# Swapping side chains in a minibinder against an NTPase

The target is an NTPase from a Saprospiraceae bacterium.

Target sequence: MSRIIVITGPVQSGKTSILLHIFKDRKDVSGFLCPDVNGLRCFFDLNSKELLEFELPSKGNSLSLISIGKFSFRSDIFAKAKRMISQASDISSSFFIIDEIGKLELRGQGLEPELKIMLHERTSNINTLIVVVRDYLLDDVIKRYSLSDAVVIHIDDKDQILNFC

Starting binder sequence: SREIAFLQGEKAENEAIGAVLQAQFRAIMAEYNRVEATSGDTPAGKARLAELEREDMVVDAKKIVIFRRISRTRRLIKALRAQ

All structures and binding effects described here are computed predictions, not measurements.

## Variant 1

Q: Is swapping the binder's Phe25 to Gln worth synthesizing for tighter binding?

A: No, it is predicted to bind worse than the parent sequence, meaning the best design so far, which stays. Phe25, in the first helix, rests against the target's Lys103, Leu106 and Leu137. With Gln, no reliable placement emerges, probably because a polar amide suits this greasy patch poorly.

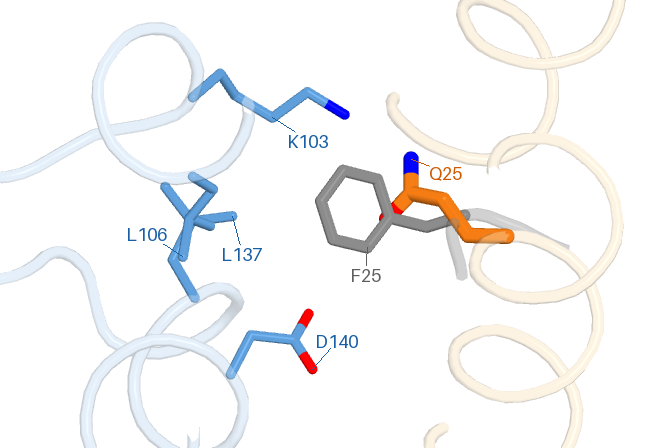
Phe25 to Gln by target Lys103, Leu106, Leu137 and Asp140, with the old side chain gray, the new orange and target residues blue. Throughout, dashed lines are the polar contacts of just the one model drawn; a bond that most other predictions lack is treated as absent in the text.

## Variant 2

Q: Will the target be bound less tightly after Tyr32 to Ser, Phe67 to Ile and Arg75 to Lys?

A: Yes, much less tightly, by prediction. Tyr32 lies against target Arg107, while in the second helix Phe67 covers target Asp135 and Tyr136, and Arg75 meets target Asp156. The variant's position is uncertain. Losing aromatic surface may hurt, but no swap is isolated.

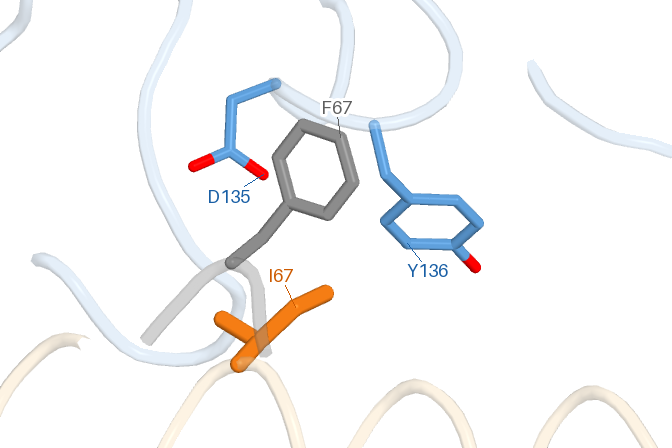
Phe67 to Ile by target Asp135 and Tyr136.

## Variant 3

Q: Is Lys11 to Met, Tyr32 to Met and Glu53 to Gln a gain, a loss or neutral?

A: Neutral in the prediction, so the parent sequence stays. Met32 takes over the packing against target Arg107. Gln53 gives up a salt bridge to that arginine, which appears dispensable. Position 11 makes no lasting contact either way.

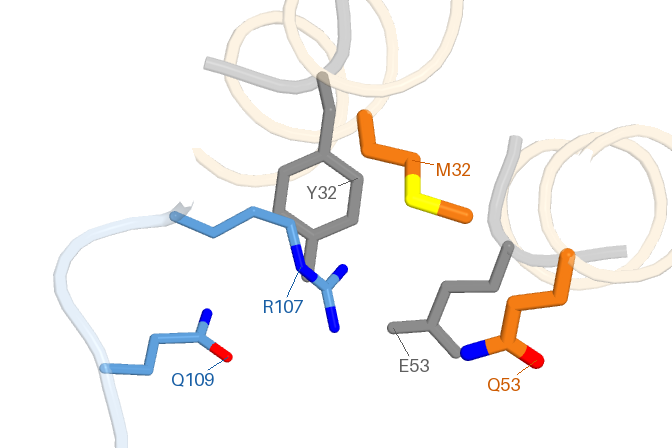
Tyr32 to Met and Glu53 to Gln by target Arg107 and Gln109.

## Variant 4

Q: Is a variant with Met29 to Lys, Glu36 to Lys and Asp56 to Glu worth making?

A: No, it is expected to bind far worse. Met29 nestles against target Leu106 and Arg107, Glu36 grazes target Arg107 and Gln109, and Asp56 pairs with target Lys103 and Arg107. No dependable complex is found, plausibly because the new lysines face an already positive patch.

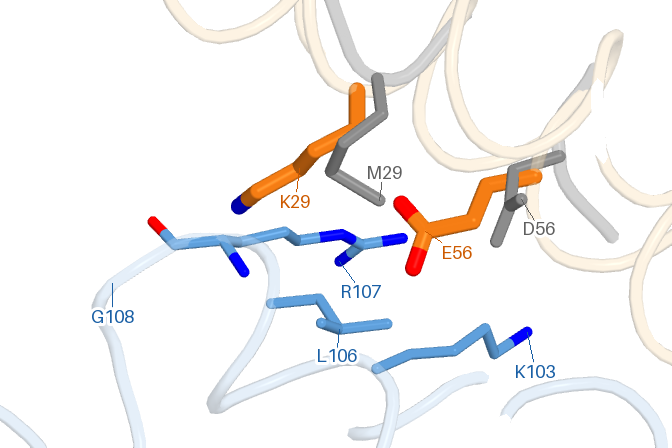
Met29 to Lys and Asp56 to Glu, overlaid on the earlier pose, by target Lys103, Leu106, Arg107 and Gly108.

## Variant 5

Q: Do Asp56 to Met and Arg68 to Thr loosen the hold on the target?

A: Yes, predicted binding weakens sharply, and the binder's placement becomes unclear. Met cannot reproduce Asp56's salt bridges to target Lys103 and Arg107. Arg68 only brushes target Pro10, Val11 and Gln12, so the lost acid is the likelier cause.

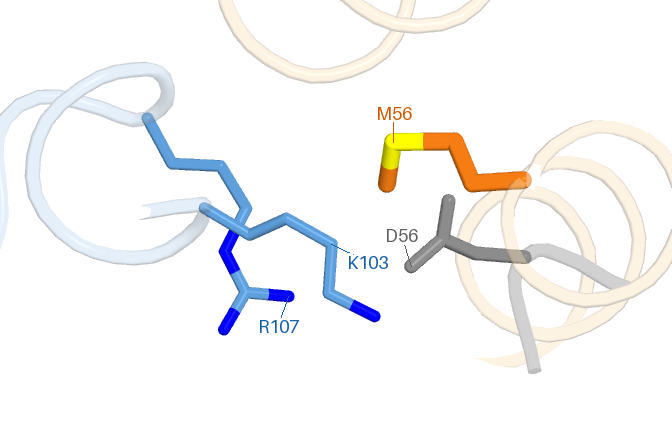
Asp56 to Met by target Lys103 and Arg107.

## Variant 6

Q: How would you label Phe25 to Glu, Tyr32 to Trp and Phe67 to Leu: gain, loss or neutral?

A: A large predicted loss, with no trustworthy pose. The original rings contact the target around Leu106, Arg107 and Tyr136, respectively. Putting a charge among leucines may be costly, consistent with variant 1, though the other swaps could contribute.

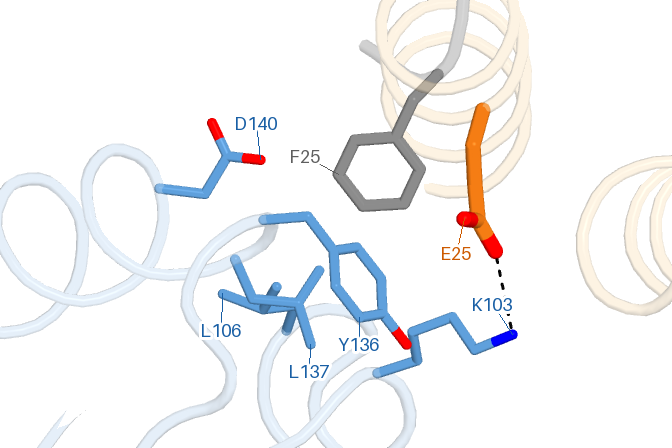
Phe25 to Glu by target Lys103, Leu106, Tyr136, Leu137 and Asp140.

## Variant 7

Q: For tighter binding, is Glu36 to Ser with Arg74 to Lys worth synthesizing?

A: Probably not; predicted binding looks unchanged, and the parent sequence stays. Arg74 hydrogen-bonds to target His154 and forms salt bridges with target Asp156 and Asp157. Lys74 holds none of these steadily, and Ser36 loses a marginal contact. The contacts do not explain why this costs so little.

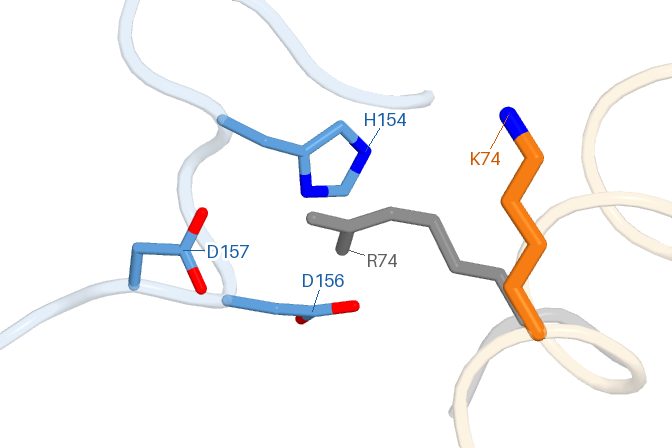
Arg74 to Lys by target His154, Asp156 and Asp157.

## Variant 8

Q: Will binding be weaker after Met57 to Gln and Lys63 to Phe?

A: Yes, far weaker in the model, which cannot place the binder reliably. Met57 has no stable partner, whereas Lys63 leans on target Tyr136. A rigid ring may fit there less easily than a flexible chain.

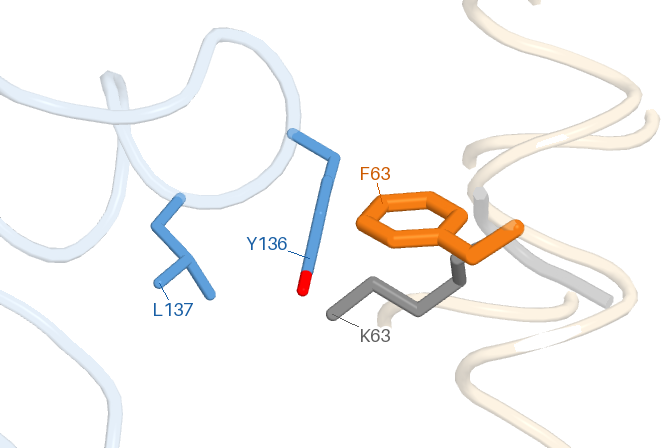
Lys63 to Phe by target Tyr136 and Leu137.

## Variant 9

Q: Gain, loss or neutral for Gln24 to Glu with Arg34 to Glu?

A: Neutral, as computed, and neither swap is kept. Both first-helix positions lack steady target contact before and after, so the added negative charge apparently has little to act on.

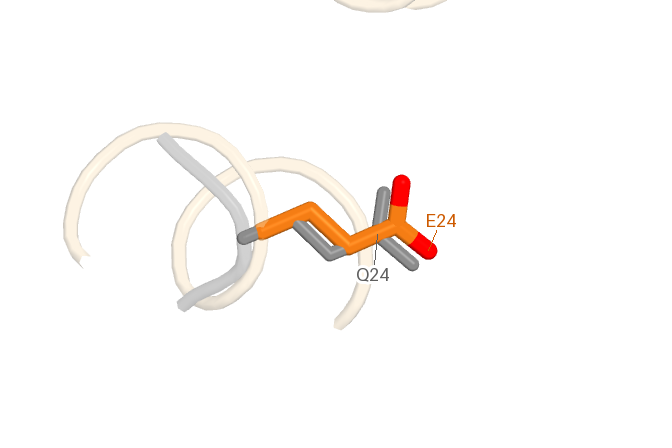
Gln24 to Glu, with no target residue close enough to draw.

## Variant 10

Q: Is Met57 to Arg, Lys63 to Leu and Ile64 to Ser worth making for tighter binding?

A: Yes, it is predicted to bind far better and becomes the parent sequence. Arg57 gains contact with target Lys70. Leu63 keeps the packing against target Tyr136, while Ser64 only skims that ring and target Val11. Leucine may give the tyrosine a better nonpolar partner, and serine may relieve crowding, but the credit cannot be divided.

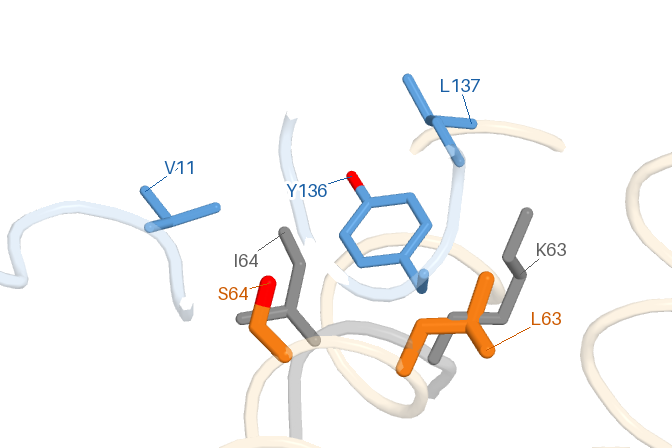
Ile64 to Ser and Lys63 to Leu by target Val11, Tyr136 and Leu137.

## Variant 11

Q: Is the target held less tightly after Leu63 to Phe and Arg75 to Gln?

A: Yes, much less tightly in the prediction, with no settled pose. Leu63 sits against target Tyr136, and Arg75 now forms a salt bridge with target Asp156, which Gln cannot make. Phe63 again accompanies a loss, though never tested alone.

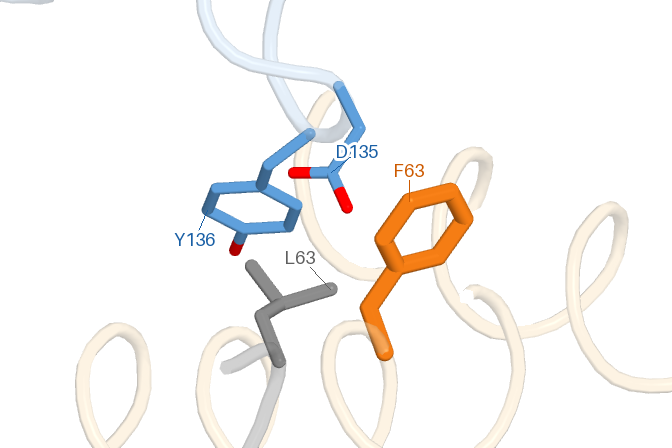
Leu63 to Phe by target Asp135 and Tyr136.

## Variant 12

Q: Is Arg26 to Met a gain, a loss or neutral?

A: A large computed loss. Arg26, in the first helix, lies against target Asp140 and forms a salt bridge with it. Met offers length without charge, and the complex becomes uncertain. This lone swap suggests that the charge pair is an anchor.

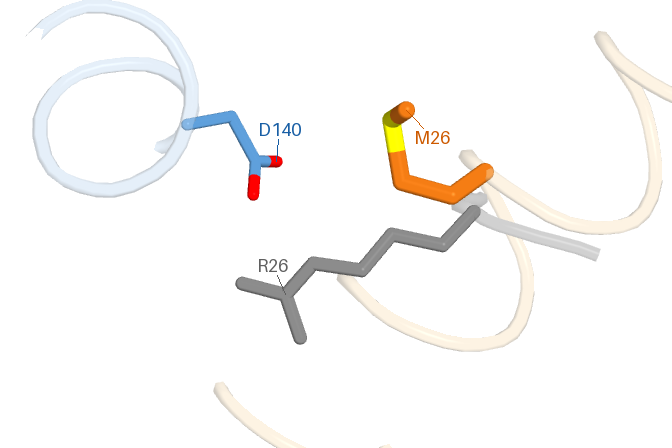
Arg26 to Met by target Asp140.

## Variant 13

Q: Is it worth synthesizing Gln22 to Val, Ser64 to Leu and Arg74 to Asn?

A: No, it is expected to bind far worse, without a clear placement. Val cannot make Gln22's hydrogen bond to the backbone of target Tyr136. Leu64 adds bulk near that residue, and Asn cannot replace Arg74's salt bridge to target Asp157. Any of these could matter.

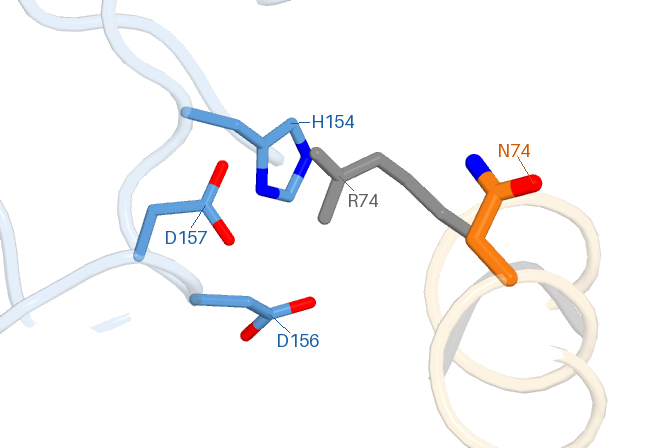
Arg74 to Asn, overlaid on the earlier pose, by target His154, Asp156 and Asp157.

## Variant 14

Q: Will Asp56 to Trp with Arg74 to Asn weaken binding?

A: Yes, greatly, according to a prediction that leaves the pose unresolved. The swaps remove the charges that pair with target Lys103 and Asp157. Since variant 7 tolerates losing Arg74's contacts, the bulky, uncharged Trp56 is the stronger suspect.

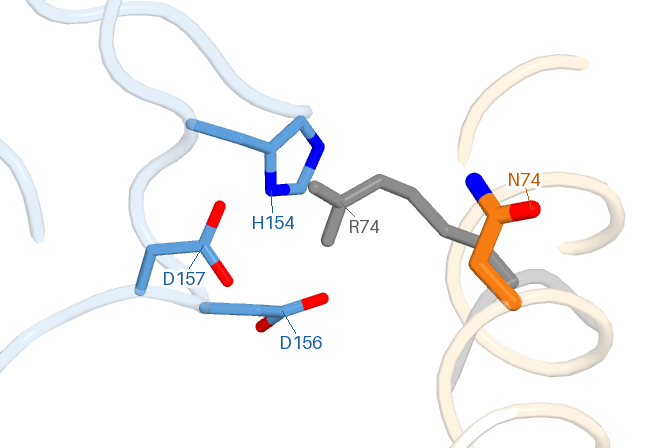
Arg74 to Asn, overlaid on the earlier pose, by target His154, Asp156 and Asp157.

## Variant 15

Q: Which label fits Glu53 to Phe with Asp56 to Asn: gain, loss or neutral?

A: Loss, predicted to be large, with no convincing complex. Glu53 has no steady contact in this parent sequence, while Asp56 pairs with target Lys103. Asn keeps the shape but drops the charge, hinting that charge matters, although Phe53 may also interfere.

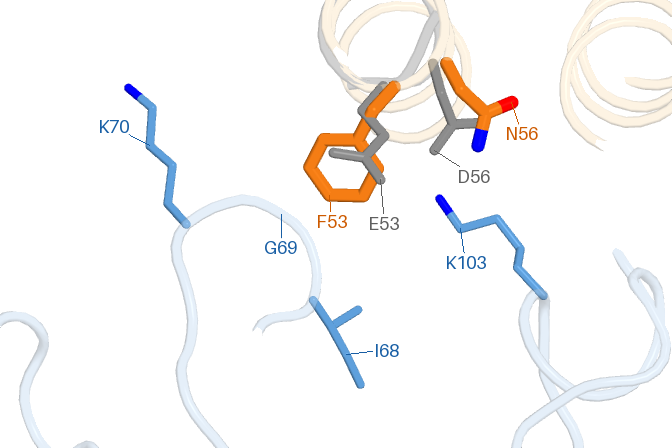
Asp56 to Asn and Glu53 to Phe, overlaid on the earlier pose, by target Ile68, Gly69, Lys70 and Lys103.

## Variant 16

Q: Is Tyr32 to Met with Asn33 to Asp worth making for tighter binding?

A: Yes, likely: predicted binding improves, and this becomes the parent sequence. Met32 preserves the packing against target Arg107. Asp33 turns a glancing contact with that arginine into a salt bridge, and the binder's unchanged Glu36 forms one too. The charge pairing may drive the gain, though Asp33 is not tested alone.

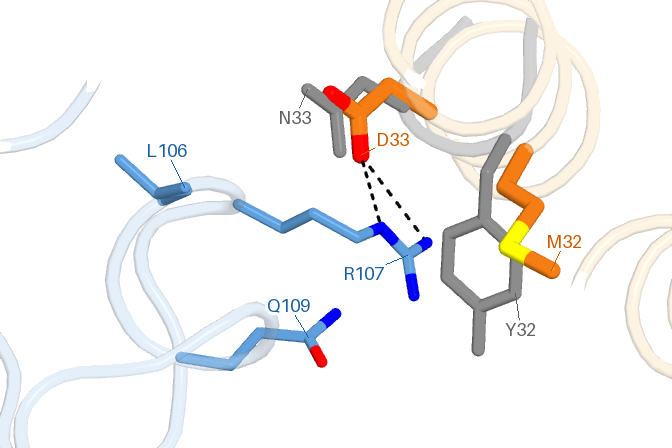
Tyr32 to Met and Asn33 to Asp by target Leu106, Arg107 and Gln109.

## Variant 17

Q: Will the target be bound less tightly after Phe25 to Met?

A: No, more tightly, by prediction, and the swap is kept. In this parent sequence Phe25 contacts target Lys103 and Leu137; Met retains both and also reaches target Tyr136. Unlike Gln or Glu it is nonpolar, and its flexibility probably helps it fit.

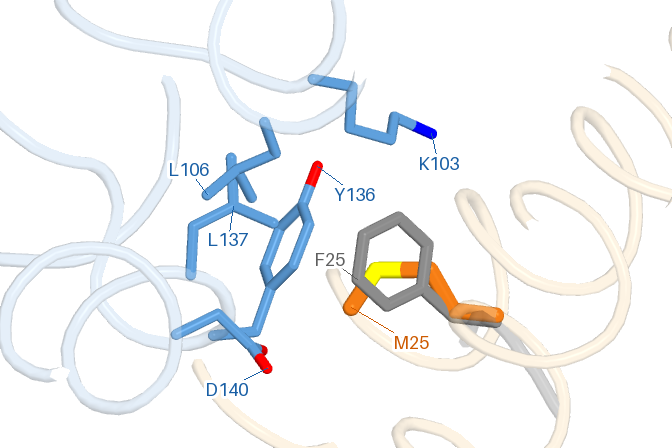
Phe25 to Met by target Lys103, Leu106, Tyr136, Leu137 and Asp140.

## The final design

Variant 17 is the best overall, with a confidently modelled interface and far better predicted binding than the start. It carries Met25, Met32, Asp33, Arg57, Leu63 and Ser64.

Final binder sequence: SREIAFLQGEKAENEAIGAVLQAQMRAIMAEMDRVEATSGDTPAGKARLAELEREDRVVDAKLSVIFRRISRTRRLIKALRAQ

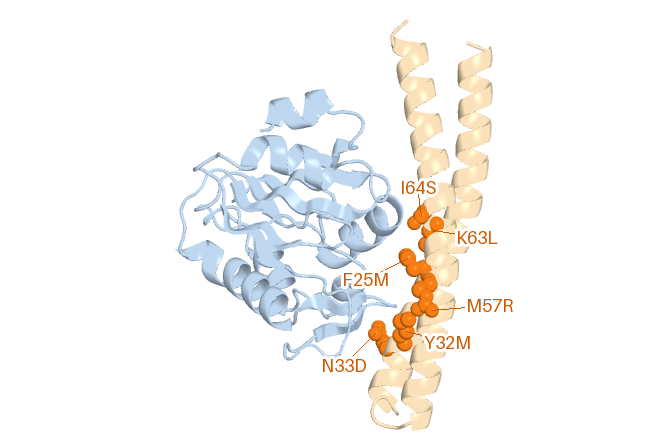
The final complex, with the target pale blue, the binder pale orange and side chains that differ from the start as orange spheres.

## What this target wants

The predictions favor a nonpolar core: binder Met25 and Met29 against the target's Lys103, Leu106 and Leu137 patch, and binder Leu63 and Phe67 against target Tyr136. Binder Gln22 hydrogen-bonds to that tyrosine's backbone, and a small Ser64 fits nearby.

Around the core, they favor complementary charges. Binder Arg26 pairs with target Asp140, binder Asp56 and Asp60 with target Lys103, and binder Asp33 and Glu36 with target Arg107, which Met32 also covers. Binder Arg74, Arg75 and Lys78 face target Asp156 and Asp157, though Lys appears tolerated at 74.

The clearest things to avoid are a polar residue at binder position 25 and an uncharged one at 26. Combined swaps also argue, less directly, against replacing Asp56 or Phe67, placing Phe at 63, or pointing lysines at target Arg107.